# Designing a minibinder for an Actinomycetes transcriptional regulator

The target is a transcriptional regulator from Actinomycetes.

Target sequence: MTKRRYTCGLDAAIAVMGGKWKGLILFSLGDGPLRFGELGRTVSGISERILILQLREMEASGLVHREVHPQVPPKVEYSLTAFGRSLNDALAPLGEWGEEHLERIEAIP

Starting binder sequence: PGLEDYSEEEKETVADYVEAMGFEDMSRKEKRALIDEIAEHLIKMGLTEEEAYNLANLIVKRMEAQ

Predicted structure:
Amino acid sequence: MTKRRYTCGLDAAIAVMGGKWKGLILFSLGDGPLRFGELGRTVSGISERILILQLREMEASGLVHREVHPQVPPKVEYSLTAFGRSLNDALAPLGEWGEEHLERIEAIP
Amino acid sequence: PGLEDYSEEEKETVADYVEAMGFEDMSRKEKRALIDEIAEHLIKMGLTEEEAYNLANLIVKRMEAQ
Repeated sequence: MTKRRYTCGLDAAIAVMGGKWKGLILFSLGDGPLRFGELGRTVSGISERILILQLREMEASGLVHREVHPQVPPKVEYSLTAFGRSLNDALAPLGEWGEEHLERIEAIP
Repeated sequence: PGLEDYSEEEKETVADYVEAMGFEDMSRKEKRALIDEIAEHLIKMGLTEEEAYNLANLIVKRMEAQ
């Protein structure tokens, strides 16, 4: 009963990405694991509540791994899964395109 | 005092507690108990009682406003 859910691969990729936050979170984790608080500071402008919700969705989608160290105080780290890294790698050219055209993009009304 | 007056590790500790314990899913009673636990640990890290509760409440209230 598999019905084609997505028109094309781009449609599927955009569905996984959702809004801007997941791409920025993936990018931030590109250099290794980050603690939850570090991630919040690295992804400029994201609120803690939004970050928690995004990370829950990304964990459920298999994009990130959440490691909870059962110590007191607790320590929570997030890292890319292989799937998350593959998506992050696929996004790199898009980020380069954005940087190349940043001034023009900023001028768009 | 605001968040900028606390060390990164003190703020990281609170952030980790909030994320790890599922603060956003807690009842009001559970949230108050978590604040007490966080403050107790911040005191062990060297903060005064006033400083510890101020930091814990600042972060928790910021999350509730979001």

Every structure here, and every verdict on whether a mutation helps or harms binding, is computed rather than measured.

## Round 1: E19K

Would E19K tighten or loosen the starting binder's grip on the target?

Result: Loosen it, the prediction says. In the starting design, our first baseline, E19 on binder helix 1 rests against target F36 and Y78, hydrogen-bonds to Y78 and forms a salt bridge with R66. The lysine variant cannot be placed reliably on the target. A positive charge facing R66 is a plausible cause, and E19 stays.

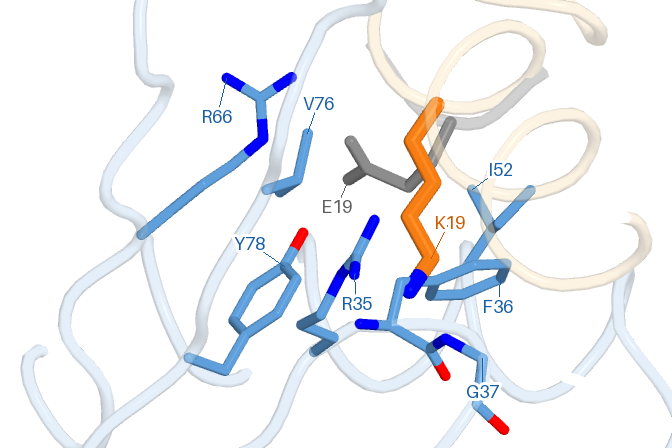
E19K is laid onto the earlier design's pose, with the old side chain gray, the new one orange and target residues, including F36, R66 and Y78, blue. Only one of the repeated predictions is pictured each time, with dashes for its possible hydrogen bonds; the discussion ignores those that don't recur across predictions.

## Round 2: A20F

You need a binder at least as good as the baseline. Does A20F clear that bar?

Result: No, it is predicted to fall short. The small A20 side chain on binder helix 1 sits against target P74. With phenylalanine there, no dependable bound arrangement emerges, which suggests that the ring needs more room than this spot offers. Alanine is kept.

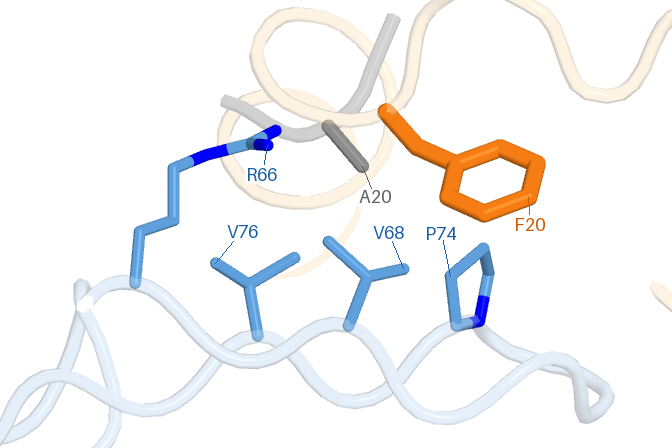
A20F is shown with target R66, V68, P74 and V76.

## Round 3: A15Y

How does A15Y change binding?

Result: It greatly boosts predicted binding. A15 on binder helix 1 touches only target F36, whereas tyrosine lies against F36, G37 and E48 and hydrogen-bonds to E48. The ring probably fills unused space while bringing its hydroxyl to a polar partner.

Nearby contacts shift too. Binder E19 moves its salt bridge from target R66 to R56, gains a backbone hydrogen bond to R66 and stops packing against Y78. Binder E12 adds a hydrogen bond to the target's G37 backbone, and binder T13 leaves target P73. A15Y joins the baseline.

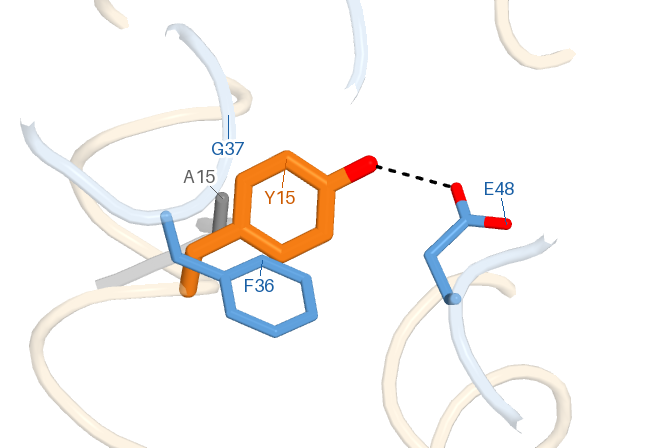
A15Y is shown with target F36, G37 and E48.

## Round 4: H41M

Would H41M strengthen or weaken the hold on the target?

Result: Weaken it sharply, by prediction. H41 on binder helix 2 leans on target P73. Methionine keeps that contact and adds target V72, while binder T13 returns to P73. These added contacts do not explain the loss, a reminder that touching more of the target need not help. The baseline keeps H41.

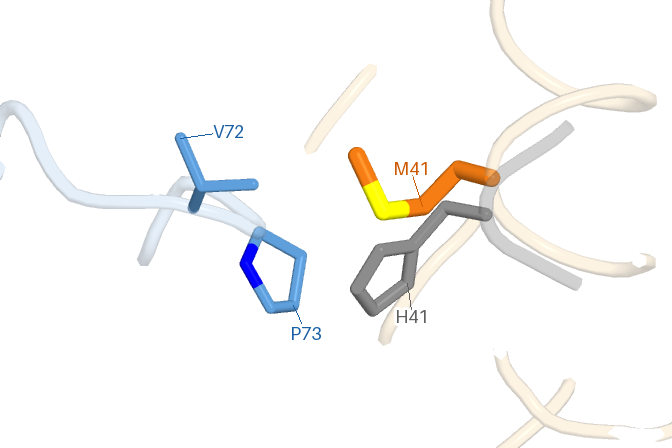
H41M appears with target V72 and P73.

## Round 5: A20Y

Is the A20Y variant at least as good as the baseline?

Result: No, its computed binding is weaker. Tyrosine at this helix 1 position preserves alanine's contact with target P74 and extends to V68. As with phenylalanine, fitting a large ring here seems to cost more than it returns, so the mutation is dropped.

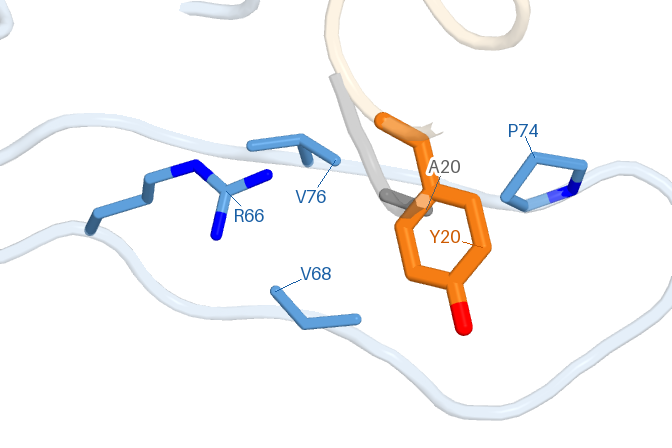
A20Y appears with target R66, V68, P74 and V76.

## Round 6: D16L

What does D16L do to binding?

Result: It severely erodes predicted binding. D16 on binder helix 1 forms a salt bridge with target R35, nestles against P74 and K75, and hydrogen-bonds to the V76 backbone. The leucine variant has no trustworthy placement. Leucine branches much as aspartate does but can make neither polar interaction, which likely accounts for the loss. D16 stays.

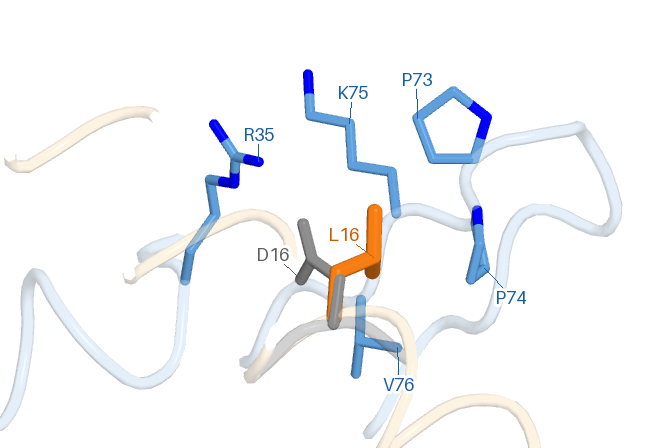
D16L is laid onto the earlier design's pose, with target R35, P73, P74, K75 and V76.

## Round 7: H41D

Would H41D tighten or loosen the grip?

Result: Loosen it a great deal, in the model. Where histidine on binder helix 2 rests against target P73, aspartate only grazes V72 and P73. Binder Q66 picks up a contact with target R49, without rescuing the variant. A negative charge may be poorly suited to this nonpolar stretch of target loop. The baseline is unchanged.

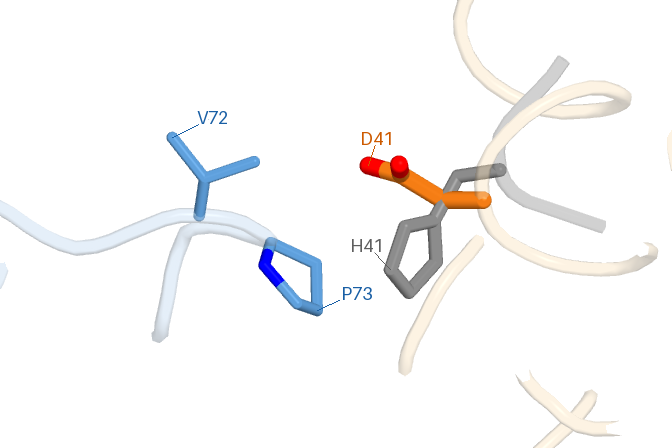
H41D is shown with target V72 and P73.

## Round 8: G22Y

Does G22Y meet the standard set by the baseline?

Result: No, it is predicted to fall far short. G22 lies in a binder loop and has no lasting contact with the target, and the tyrosine variant yields no convincing complex. A bulky ring might disturb the loop, but the contacts offer no explanation. The mutation is set aside.

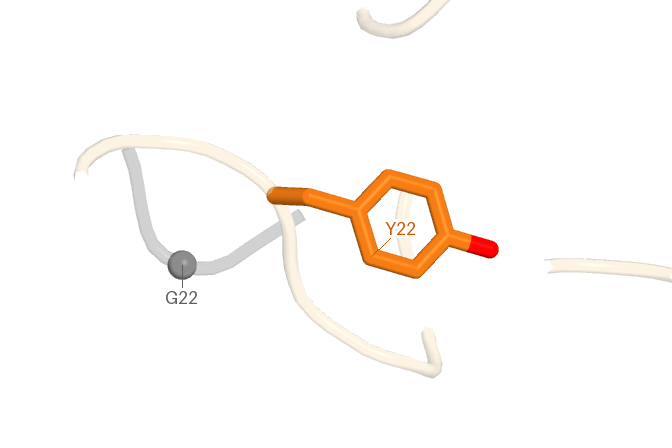
G22Y is laid onto the earlier design's pose, with no target residue close enough to be drawn.

## Round 9: A20V

Briefly, how does A20V affect binding?

Result: It erodes modelled binding. Valine on binder helix 1 touches target P74 just as alanine does, and binder E19 regains its salt bridge with target R66, so the contacts show no obvious defect. Still, valine, phenylalanine and tyrosine all trail alanine, which points to a preference for a small side chain. A20 remains.

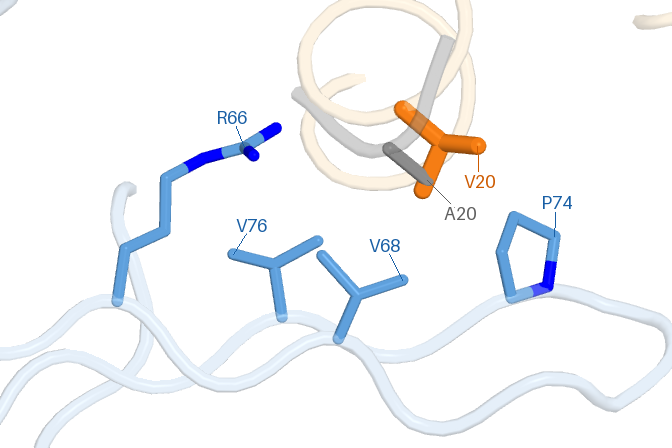
A20V is shown with target R66, V68, P74 and V76.

## Round 10: E8H

Would E8H make the grip firmer or looser?

Result: Neither, likely, as predicted binding is about the same. E8 on binder helix 1 lies against target R41 and forms a salt bridge with it. Histidine keeps the packing and gives up the bridge, so this charge pair appears to contribute little. With nothing gained, the baseline retains E8.

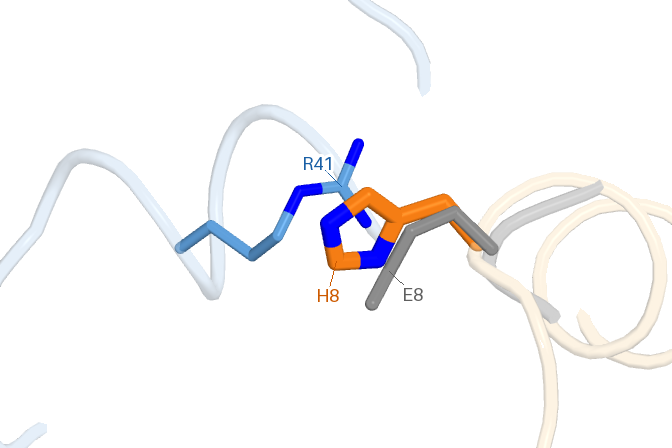
E8H appears with target R41.

## Round 11: D16W

Can the D16W variant match or beat the baseline?

Result: No, it is expected to bind far more weakly. Tryptophan removes the helix 1 carboxylate that engages target R35 and the V76 backbone, and the variant finds no reliable seat on the target. Since leucine also fares badly, lost polar chemistry is a likelier shared cause than bulk alone. D16 is kept.

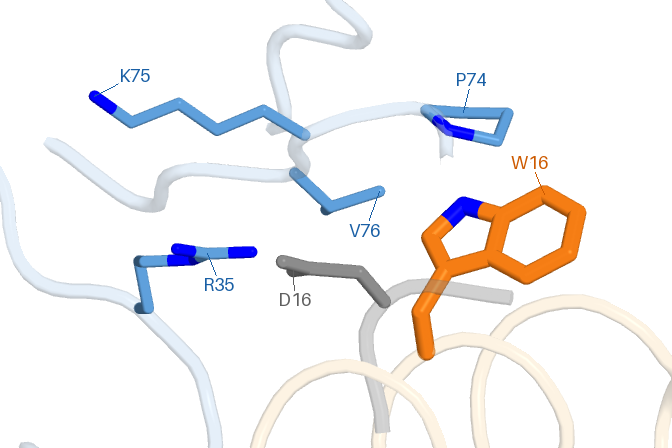
D16W is shown with target R35, P74, K75 and V76.

## Round 12: G22E

How does G22E change binding to the target?

Result: It boosts predicted binding. Glycine in this binder loop has no steady partner, but glutamate reaches target R66 and forms a salt bridge. The backbone of binder M21 also hydrogen-bonds to R66, and binder E24 settles against target R56. Given tyrosine's poor showing, the benefit plausibly comes from offering an acid to a basic patch, not simply from adding a side chain. The baseline is now A15Y+G22E.

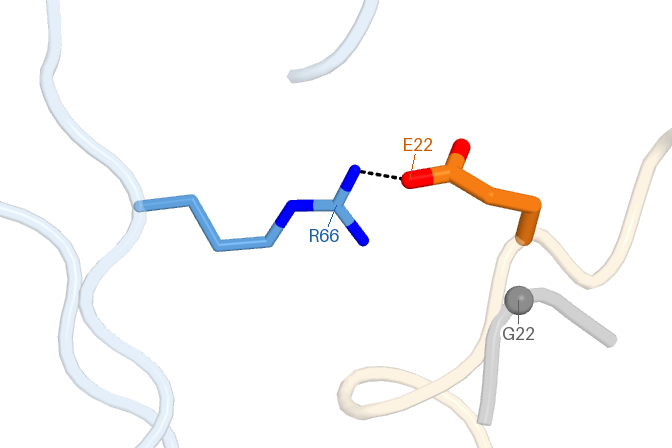
G22E is shown with target R66.

## Round 13: E19D

Would E19D tighten or loosen the hold?

Result: Loosen it, according to the prediction. Aspartate keeps the charge at this helix 1 position but is one carbon shorter. It still meets target F36, V76, Y78 and R66, yet loses the packing on I52 and the salt bridge with R56. Elsewhere, binder E12 loses its bridge to target R35, binder M21 its hydrogen bond to target R66, and binder E24 its packing against target R56. Reach seems to matter here, and E19 stays.

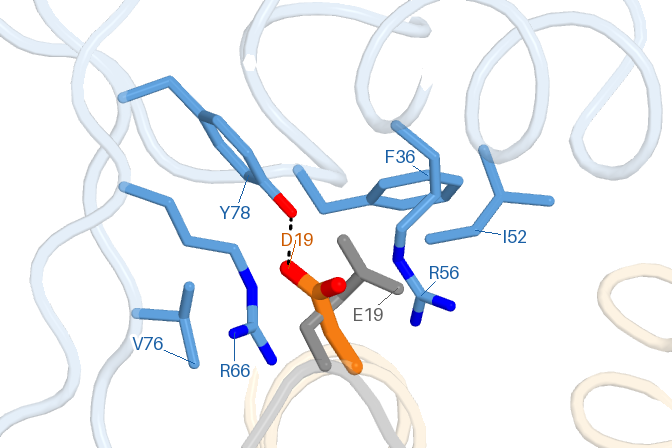
E19D appears with target F36, I52, R56, R66, V76 and Y78.

## Round 14: Y15N

With the baseline as the bar, does Y15N clear it?

Result: No, its predicted binding is far weaker. Y15 on binder helix 1 spans target F36, G37 and E48, while the asparagine variant cannot be positioned with confidence. Asparagine can form hydrogen bonds, but it is probably too short to reach E48 and too small to replace the ring's packing. Y15 is retained.

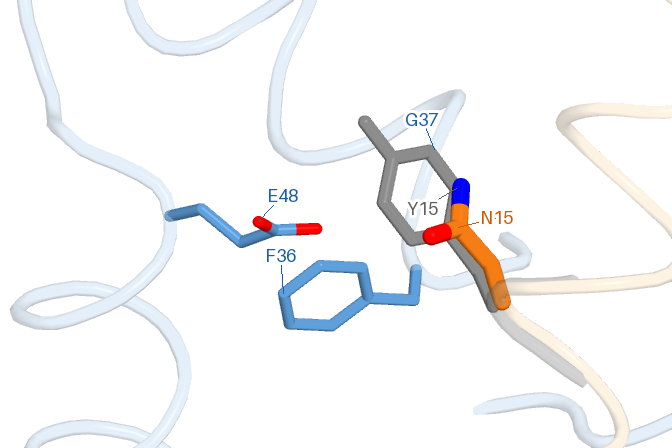
Y15N appears with target F36, G37 and E48.

## Round 15: H41S

In short, what does H41S do to binding?

Result: It leaves predicted binding about as is. Serine on binder helix 2 only brushes target P73, where histidine sits against it. Close packing on that proline therefore seems dispensable, and aspartate's penalty may owe more to charge than to lost contact. The baseline keeps H41.

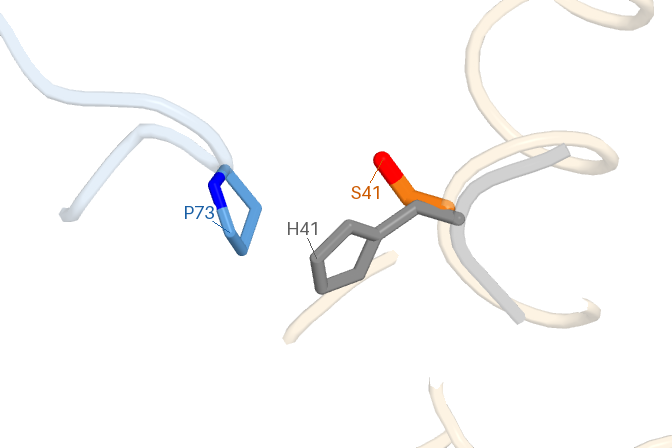
H41S is shown with target P73.

## Round 16: H41L

Would H41L strengthen or weaken the grip?

Result: Weaken it markedly, in the model. Leucine on helix 2 still meets target P73, but binder D16 loses its packing on target P74, and binder Y17 comes away from target P73. Leucine may unsettle the way helix 1 meets this target loop. Like methionine, the other greasy, nonaromatic replacement here, it is not carried forward.

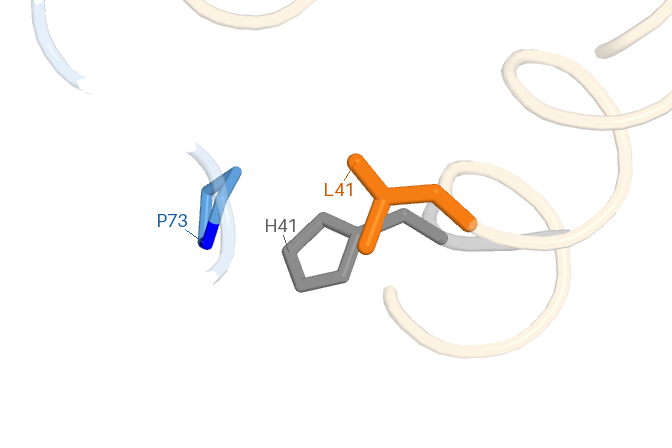
H41L appears with target P73.

## Round 17: H41Y

Is H41Y at least as good as the baseline?

Result: Yes, it is predicted to roughly match it. Tyrosine on helix 2 covers target V72 as well as P73, while binder E12 loses its salt bridge with target R35 and its hydrogen bond to the target's E38 backbone. Methionine touches the same pair of loop residues and does badly, so packing alone cannot explain this position. Histidine, serine and tyrosine can all offer a neutral polar group, which may be what counts. H41 stays.

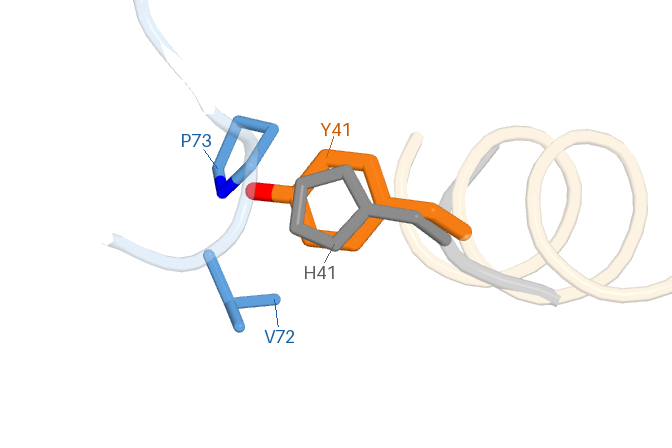
H41Y is shown with target V72 and P73.

## Round 18: E12D

How does E12D alter binding?

Result: It boosts computed binding. E12 on binder helix 1 forms salt bridges with target R35 and R41, lies against R35 and G37, and hydrogen-bonds to the G37 and E38 backbone. The shorter aspartate keeps only the R41 bridge.

Meanwhile, binder D16 trades packing on target P74 for V76, binder M63 takes over from binder E19 against target I52, and binder E22 loses its bridge to target R66. A shorter acid may let the binder seat more comfortably, though the contacts do not clearly explain the gain. E12D joins the baseline.

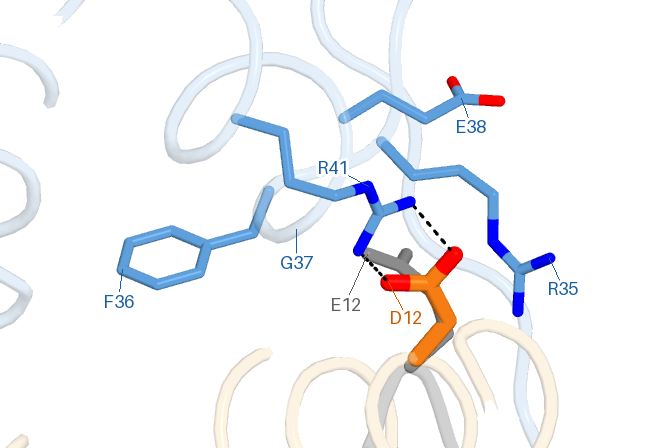
E12D is shown with target R35, F36, G37, E38 and R41.

## Round 19: E19M

Would E19M tighten or loosen the grip on the target?

Result: Probably neither, by prediction. Methionine on binder helix 1 preserves the packing on target F36 and V76 and the backbone hydrogen bond to R66. It gives up glutamate's packing and hydrogen bond with target Y78 but gains I52. In this baseline, a long nonpolar side chain can apparently stand in for the acid. E19 is kept.

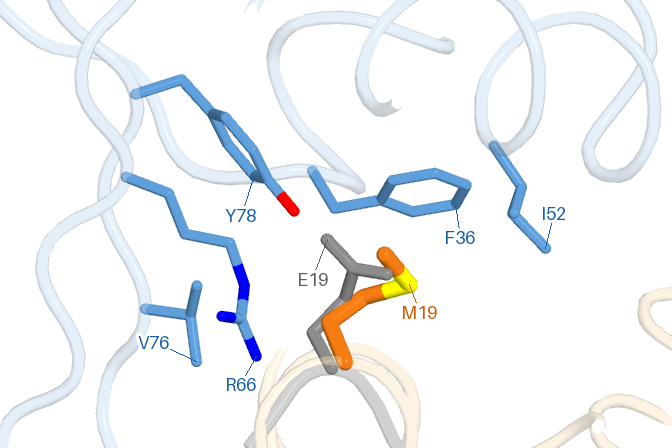
E19M appears with target F36, I52, R66, V76 and Y78.

## The best design and what the target wants

The best design is E12D+A15Y+G22E. It is predicted to bind far better than the start, and its interface is modelled with confidence.

Final binder sequence: PGLEDYSEEEKDTVYDYVEAMEFEDMSRKEKRALIDEIAEHLIKMGLTEEEAYNLANLIVKRMEAQ

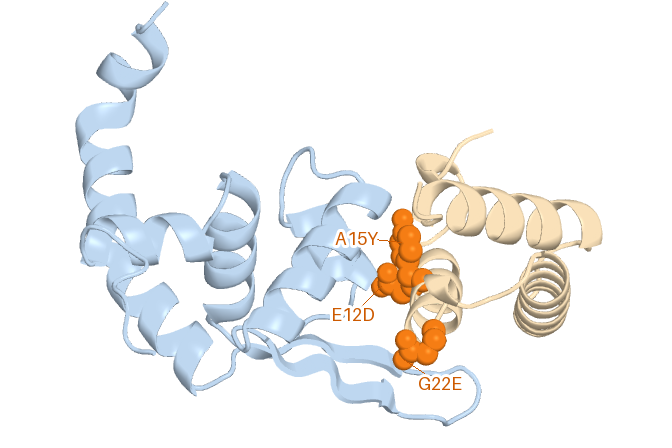
The whole final complex is shown with the target pale blue, the binder pale orange and the side chains that differ from the start as orange spheres.

The predictions favor an interface carried by binder helix 1. Position 15 wants tyrosine, whose ring covers target F36 and G37 and whose hydroxyl reaches E48; alanine and asparagine do far worse. Position 16 wants aspartate to engage target R35 and the V76 backbone, and the hydrophobic leucine and tryptophan are best avoided there.

At binder position 19, the predictions favor a long side chain against target F36 and V76, either glutamate or methionine, over the shorter aspartate or positive lysine. Position 20, against target P74, does best as a small alanine. Near target R41, aspartate is preferred to glutamate at binder position 12, while position 8 accepts glutamate or histidine. Binder Y17 also meets target P73 and P74, and binder R62 and M63 on helix 3 meet target E48, but their importance is untested.

In the binder loop, position 22 favors glutamate over glycine and strongly disfavors tyrosine, although the salt bridge to target R66 does not persist in the final model. At binder position 41, beside target P73, the predictions favor a neutral polar residue such as histidine, serine or tyrosine, and argue strongly against methionine, leucine and aspartate.